Designing an antibody Fv against a Cro protein

The site on this Cro protein, from Ruthgordonvirinae, poses a problem of mixed chemistry. Its helices and loops present arginines and an aspartate close to aromatic and aliphatic side chains, so a binder has to cover nonpolar surface without stranding charges away from water. Nothing here has been measured: both the structures and the effects on binding are computed.

The target sequence, which may be one domain of the protein: MQHGKPAILRVNQDAVRQGMKRKRIPNFDVLAERLSVSRATIYRTVTGSDTPNPAVLAGLHLWLGIPWTRLLVAEDPNVDTASERLAS

The starting Fv: VH: DVQLQESGPSLVKPSQTLSLTCSVTGDSFSDGSWSWIRKFPGNRLEYMGYVYGESKAVYNPSLKSRISITRDTSKNQYYLDLNSVTTEDTATYYCANDFPGYWGQGTLVTVSA VL: DIVLTQSPATLSVTPGNSVSLSCRASQSGNPVIHWYQQKSHESPRLLIKANTVRNSGIPSRFSGSGSGTDFTLSINSVETEDFGMYFCQQMGDKPDTFGGGTKLEIK

The two are predicted to dock like this:
Amino acid sequence: MQHGKPAILRVNQDAVRQGMKRKRIPNFDVLAERLSVSRATIYRTVTGSDTPNPAVLAGLHLWLGIPWTRLLVAEDPNVDTASERLAS
Amino acid sequence: DVQLQESGPSLVKPSQTLSLTCSVTGDSFSDGSWSWIRKFPGNRLEYMGYVYGESKAVYNPSLKSRISITRDTSKNQYYLDLNSVTTEDTATYYCANDFPGYWGQGTLVTVSA
Amino acid sequence: DIVLTQSPATLSVTPGNSVSLSCRASQSGNPVIHWYQQKSHESPRLLIKANTVRNSGIPSRFSGSGSGTDFTLSINSVETEDFGMYFCQQMGDKPDTFGGGTKLEIK
Repeated sequence: MQHGKPAILRVNQDAVRQGMKRKRIPNFDVLAERLSVSRATIYRTVTGSDTPNPAVLAGLHLWLGIPWTRLLVAEDPNVDTASERLAS
Repeated sequence: DVQLQESGPSLVKPSQTLSLTCSVTGDSFSDGSWSWIRKFPGNRLEYMGYVYGESKAVYNPSLKSRISITRDTSKNQYYLDLNSVTTEDTATYYCANDFPGYWGQGTLVTVSA
Repeated sequence: DIVLTQSPATLSVTPGNSVSLSCRASQSGNPVIHWYQQKSHESPRLLIKANTVRNSGIPSRFSGSGSGTDFTLSINSVETEDFGMYFCQQMGDKPDTFGGGTKLEIK
């Protein structure tokens, strides 16, 4: 028998969106410019399924002022219904 | 829920300016990026550009000399102006918000003499 | 510009069968690929964002995969409501570009 997959680190999309609103950042193009990363990287990290790299996490925390406990979400890859409900 | 509606003329003569309005209704117009996309006969899609913030726009380089995208937040509208049209600009024009991917119903604009 | 080549141009399938639609990018560079469905006389509908993530409300029979230059939309057990046009879009290099589309039709 195999063990389940390890937990997945994601960012809290709502926390990012709220931070962008507070800092008057209108879209991911501007956010990516502020964080000095590509807009594709931001999109995959915030709305996609990519594990966020440390530089993106640091940038979101520092430039959007998001506490780590609001920014980071750990998800169990074997529990499908919870992840769908979090998207709302 | 956000809804987008294109309006403007359905027929434009060559060398004129094609001008379209996108009216945004529903939850929010204030943030995000607001796009124009067109579909040519034969189902080819072209991303034309978008506007964000107060007056910042990004354009497809192939259209850069002819295109202007602007917004009026007090009217919840944004606009497309495409100068010096030819029959090759005949297409269905869509306004869209790429996040979370709302699209208008589209409006067919025919360029002919 | 990144050219997206979708194949096949037309794909005929009997409802209940599974299909895969291809989108190939002219350059590598880790592009972000979105997939849209457009039925006759309707606006495009976002199915898959960022290569693999289903948009809210999209049935689980739709899935996206791929990396590098080769990307795939899979439809498991096609239903009659699935027939129409499918487009991929890349959002890596500006300008954003679309593939030429695949028409999914009943066999």

Numbering runs sequentially along each chain rather than by an antibody scheme. Binder residues are marked VH or VL, and the rest belong to the target. Each variant is made from, and compared with, the best design so far, called the parent.

1. VL N30H changes a CDR-L1 asparagine whose backbone hydrogen-bonds to Arg44. The variant is predicted to perform on par with the parent, which stays. The histidine keeps the bond and adds side-chain contact with Arg44, while VL Lys49 reaches Thr47 and VL Ala50 leaves Tyr43. A main-chain bond probably makes few demands on the side chain.

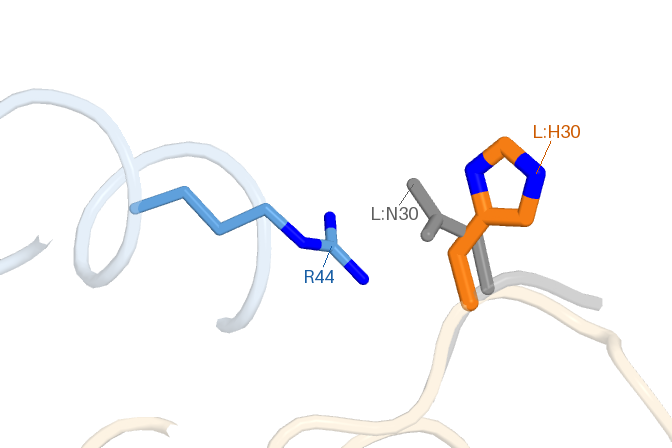
VL N30H beside Arg44, with the old side chain gray, the new one orange and the target blue. Throughout, dashed lines are the polar contacts of just the one model drawn; the text follows the consensus of the predictions, so the two can differ.

2. VL M91L replaces a CDR-L3 methionine lying against Arg39 and Tyr43. It is predicted to enhance affinity, and the variant becomes the parent. The leucine packs against Tyr43 alone, VL Ala50 moves from Tyr43 to Thr47, and VL Lys49 also meets Thr47. A branched, less flexible hydrophobe may settle against the aromatic ring at a lower entropic cost.

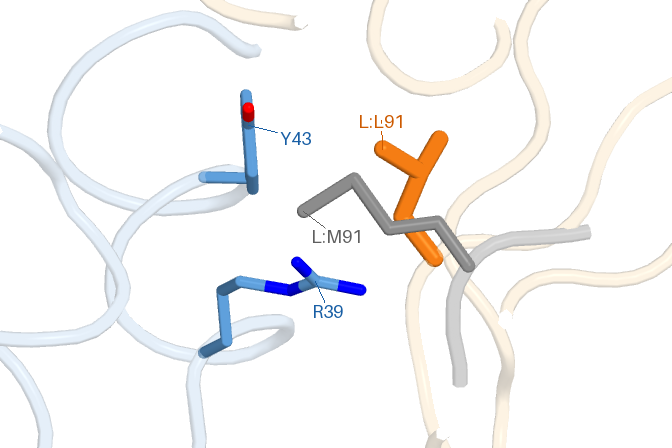
VL M91L with Arg39 and Tyr43.

3. VH Y50H, VH D98E and VL V32Y come together. VH Tyr50 hydrogen-bonds to Asp29, VH Asp98 has no lasting target contact, and VL Val32 rests on Ala40 and Tyr43. The variant is expected to be far less able to bind, and has no reliable pose. Histidine may fall short of Asp29, or tyrosine may overfill the valine's space, but the effects cannot be separated.

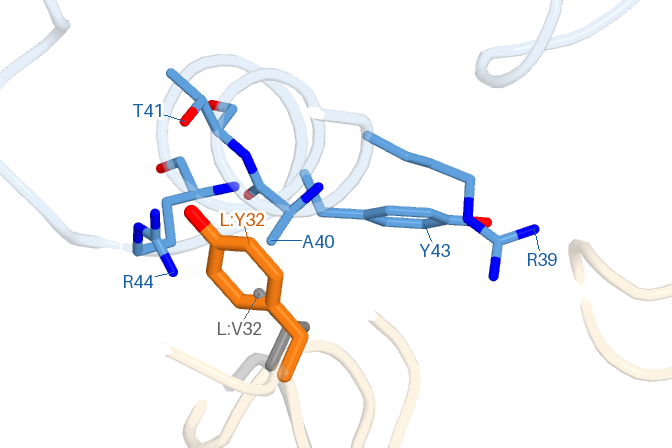
VL V32Y, laid onto the parent's pose, near Ala40, Tyr43 and Arg44.

4. VH Y52R, VH D98N and VL T52N alter a tyrosine on Val30, the noncontacting aspartate, and a threonine hydrogen-bonded to Ser49. Predicted binding is severely impaired, and the complex is no longer well defined. A charged group would be a poor cover for Val30, though either other mutation could contribute.

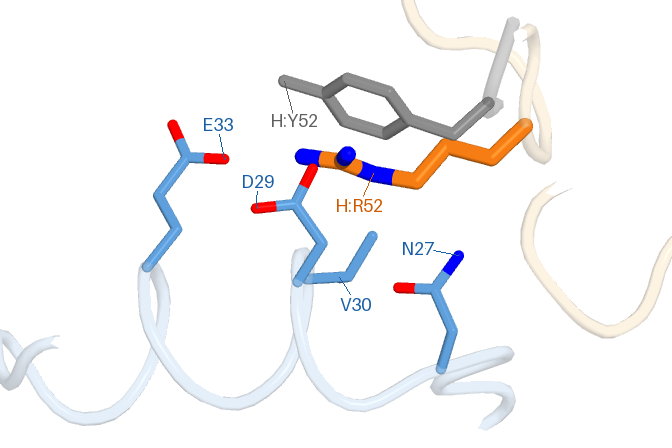
VH Y52R, laid onto the parent's pose, near Asn27, Asp29, Val30 and Glu33.

5. VH G32N, VL N30D and VL D96S change a glycine grazing Pro26, the asparagine bonded to Arg44, and an aspartate salt-bridged to Arg39. Modelled binding is greatly reduced, with no dependable placement of the Fv. Losing the partner of Arg39 is a plausible cause, and the new acid near Arg44 does not rescue the combination.

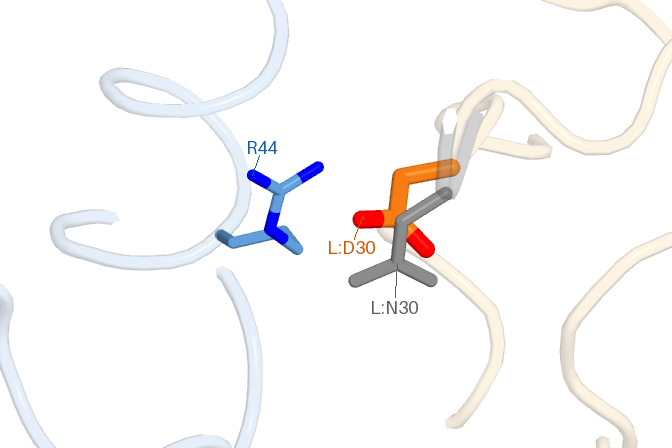
VL N30D with Arg44.

6. VL V32Q acts alone on the valine against Ala40 and Tyr43. This variant performs far worse than the parent in the prediction, and its pose is uncertain. Glutamine is longer and polar, and the tyrosine in variant 3 is larger still, so this spot seems to suit a compact nonpolar group.

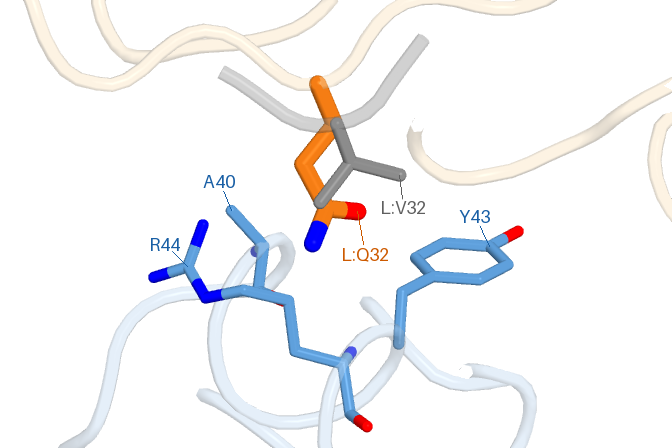
VL V32Q, laid onto the parent's pose, with Ala40, Tyr43 and Arg44.

7. VL D96S now stands alone, changing the aspartate paired with Arg39. It is predicted to reduce affinity sharply, leaving no convincing pose. Serine has neither the charge nor the reach of a carboxylate, which suggests that the salt bridge anchors the complex. This mutation could by itself account for variant 5.

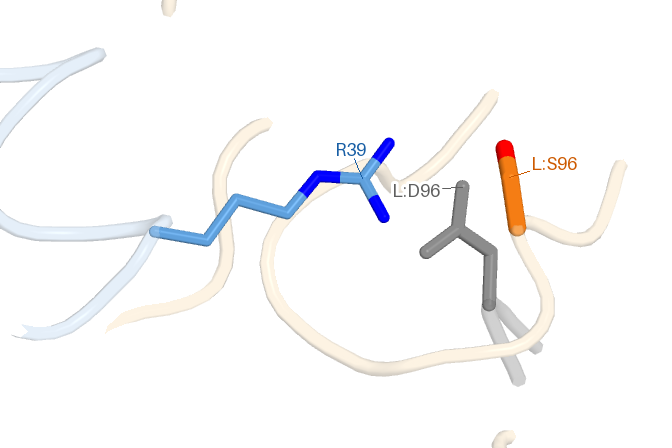
VL D96S with Arg39.

8. VH S33E, VH Y52F and VH D98N involve a serine against Asn27, the tyrosine on Val30 and the aspartate without a steady partner. The variant is expected to be much less able to bind, and the Fv cannot be placed with confidence. Phenylalanine keeps the ring, so a glutamate crowding Asn27 near the acidic Asp29 is a tempting explanation, but no mutation is isolated.

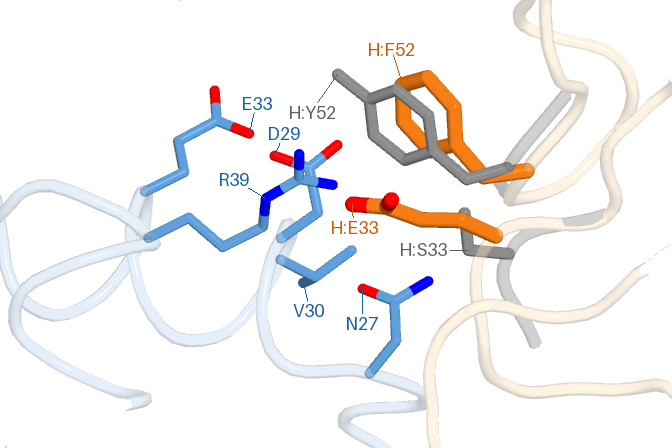
VH S33E and Y52F, laid onto the parent's pose, near Asn27, Asp29, Val30 and Glu33.

9. VH S33K, VH Y52W and VL T52V revisit the residues touching Asn27, Val30 and Ser49, respectively. Computed binding suffers heavily, and no clear pose emerges. With both charges at VH 33 now appearing in weaker variants, size may matter more than sign. The bulkier tryptophan and the lost hydroxyl at VL 52 are suspects too.

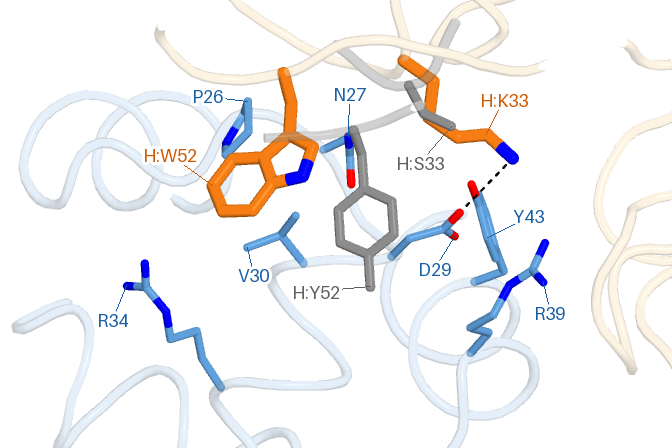
VH S33K and Y52W near Pro26, Asn27, Asp29 and Val30.

10. VL P95H replaces a CDR-L3 proline that makes no consistent target contact. Predicted binding falls steeply, and the pose becomes unreliable. Contacts do not explain this. Proline restricts the backbone, and here it may shape the loop that presents neighboring VL Asp96 to Arg39.

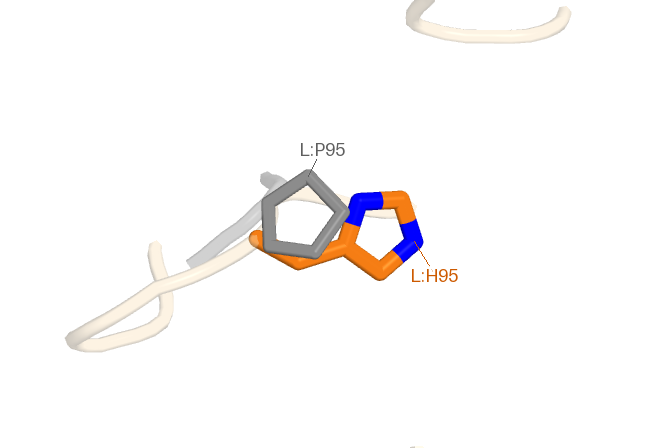
VL P95H, laid onto the parent's pose, with no target residue close enough to draw.

11. VL A50F enlarges a CDR-L2 alanine that sits against Thr47. The variant is predicted to perform much worse than the parent, with no trustworthy pose. Where a methyl group already reaches the target, there is probably no room for a phenyl ring.

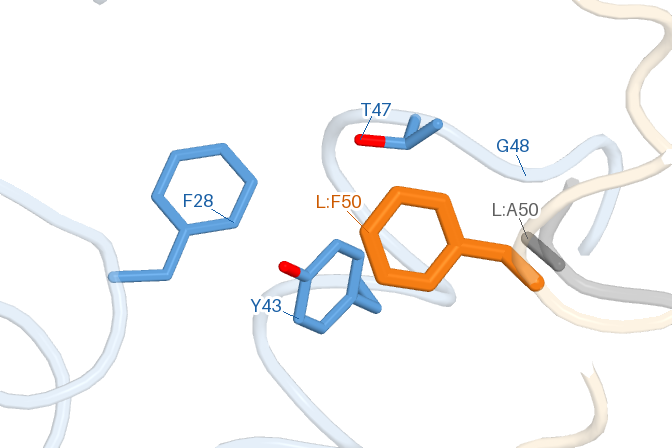
VL A50F, laid onto the parent's pose, with Phe28, Tyr43, Thr47 and Gly48.

12. VH S30T, VH D31S and VL G92S change a serine with no steady contact, an aspartate brushing Pro26 and a glycine brushing Ala40. Together they are predicted to enhance affinity, and all three are carried forward. VH Thr30 still has no partner, VH Ser31 grazes Lys21, and VL Ser92 lightly touches Arg39 and Ala40. Such marginal contacts do not explain the gain, which may reflect loop conformation.

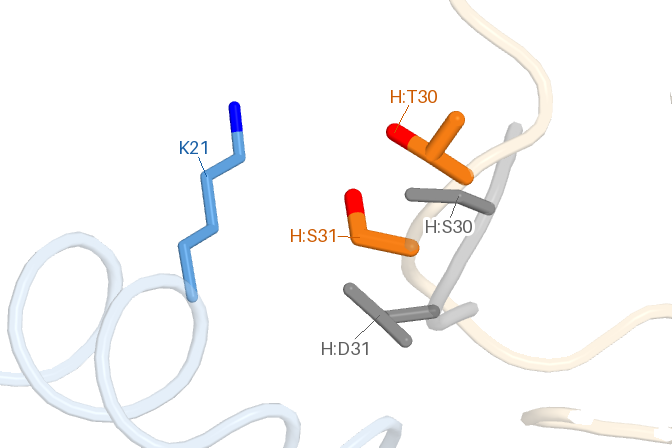
VH D31S and S30T near Lys21, with the old binder laid onto the new pose.

13. VH P100D, VL P31F and VL L91I replace a noncontacting CDR-H3 proline, a proline skimming Arg44, and the leucine on Tyr43, whose backbone by now hydrogen-bonds to Arg39. The variant is expected to be better able to bind and becomes the parent. VH Asp100 forms a salt bridge with Arg17, while VL Phe31 and VL Ile91 keep their predecessors' contacts. VH Ser33 shifts its packing from Asn27 to Pro26, and VH Phe99 meets Asn27. The new ion pair is an attractive explanation, but it is not tested alone.

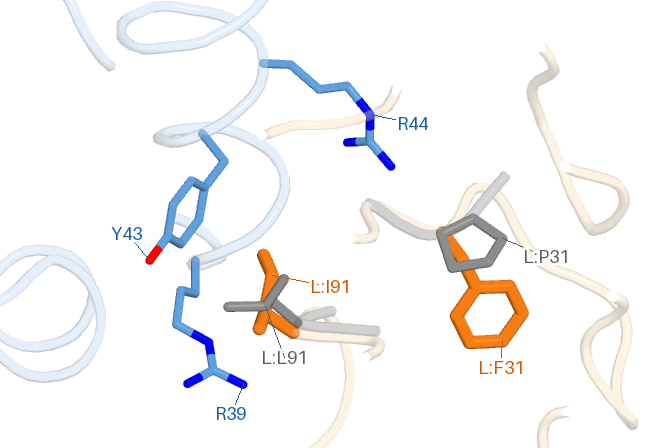
VL L91I and P31F with Arg39, Tyr43 and Arg44.

14. VL K94I changes a lysine that starts out against Arg39 but in this parent is salt-bridged to Asp29. Modelled binding is badly impaired, and no firm pose remains. Isoleucine cannot pair with a carboxylate, so the charge is probably what matters, although the lysine's length may count too.

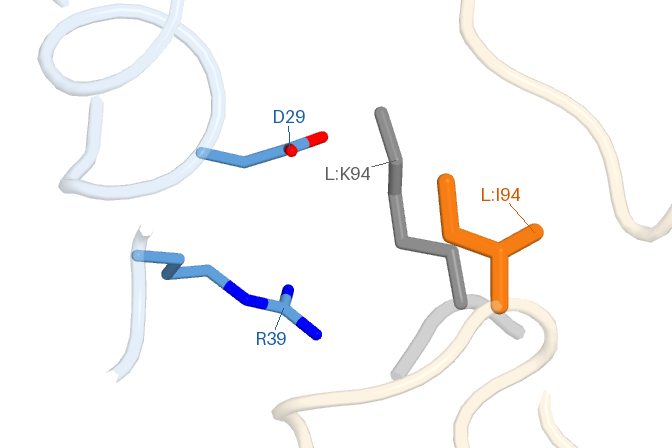
VL K94I, laid onto the parent's pose, with Asp29 and Arg39.

15. VH Y50D, VH Y52V and VL I91T shrink three interface residues. VH Tyr50 covers Asn27 and Val30 and hydrogen-bonds to Asp29, VH Tyr52 covers Pro26 and Val30, and VL Ile91 contacts Tyr43 and the backbone-bonded Arg39. Predicted binding is much reduced, and the docking is unresolved. The set strips nonpolar surface and would put an acid beside Asp29, and either could be responsible.

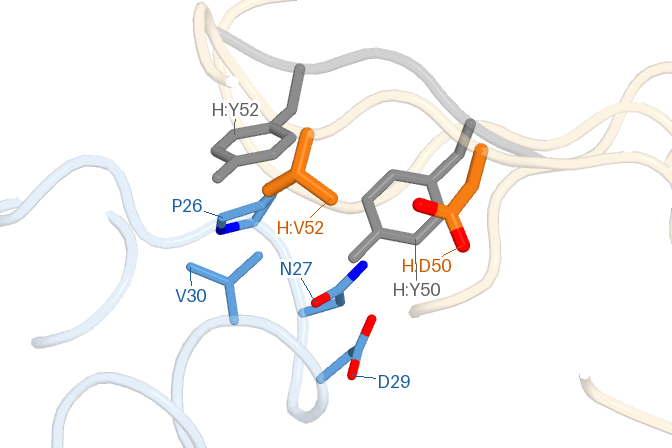
VH Y52V and Y50D, laid onto the parent's pose, with Pro26, Asn27, Asp29 and Val30.

16. VH T30R, VH F99W and VL N30G change the noncontacting threonine, a phenylalanine nestled among Arg17, Met20, Asn27 and Phe28, and the asparagine against Arg44. The variant is predicted to perform far worse than the parent. VH Arg30 finds no partner, VH Trp99 touches the same residues as before, and VL Gly30 keeps the backbone bond but loses the packing on Arg44. VH Ser33 also leaves Pro26, and VL Lys49 leaves Thr47. The larger ring may prop the interface open, or glycine may loosen CDR-L1, but neither is isolated.

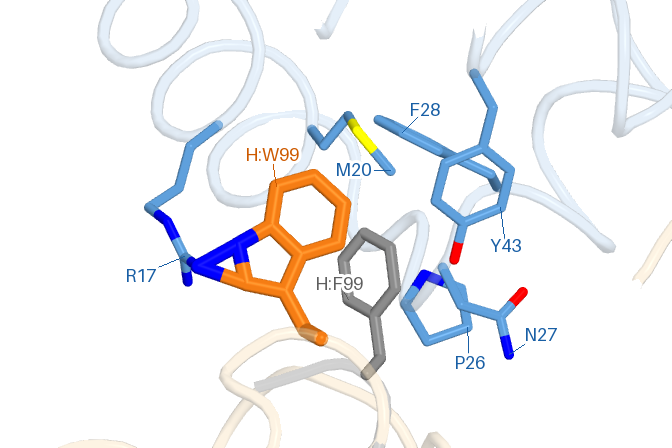
VH F99W among Arg17, Met20, Asn27 and Phe28.

The best design is variant 13, carrying VH S30T, D31S and P100D with VL P31F, M91I and G92S. It is predicted to bind far better than the start, with moderate confidence in the modelled interface.

Its sequence: VH: DVQLQESGPSLVKPSQTLSLTCSVTGDSFTSGSWSWIRKFPGNRLEYMGYVYGESKAVYNPSLKSRISITRDTSKNQYYLDLNSVTTEDTATYYCANDFDGYWGQGTLVTVSA VL: DIVLTQSPATLSVTPGNSVSLSCRASQSGNFVIHWYQQKSHESPRLLIKANTVRNSGIPSRFSGSGSGTDFTLSINSVETEDFGMYFCQQISDKPDTFGGGTKLEIK

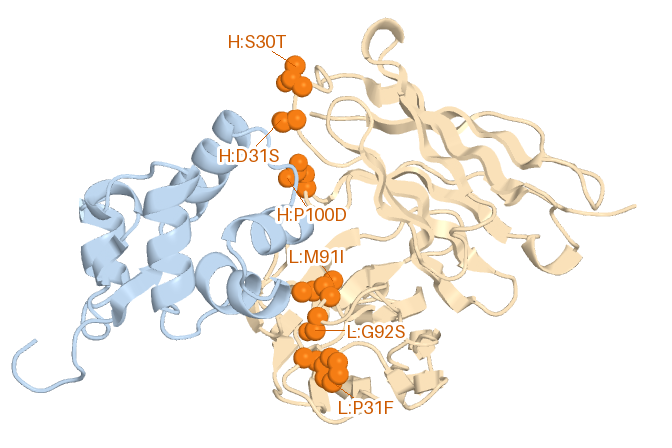
The final complex, with the target pale blue, the Fv pale orange and the side chains that differ from the start as orange spheres.

For this target, the predictions favor matched charges around closely fitted nonpolar contacts. The clearest charge preferences, each supported by a single mutation, are an acid at VL 96 for Arg39 and a base at VL 94 for Asp29. An acid at VH 100 for Arg17 looks useful on less direct evidence. Around Tyr43, Ala40 and Thr47, the predictions favor leucine or isoleucine at VL 91, a compact hydrophobe at VL 32 and a small residue at VL 50. VL 30 binds Arg44 through its backbone and accepts asparagine or histidine.

On VH, the best design keeps Tyr50 and Tyr52 over Val30, a small Ser33 hydrogen-bonded to Asn27, and Phe99 against Met20 and Phe28, though these are only ever changed alongside other residues. The predictions argue against removing the CDR-L3 charges, adding bulk at VL 32 or VL 50, and treating a residue such as VL Pro95 as free to change because it does not touch the target.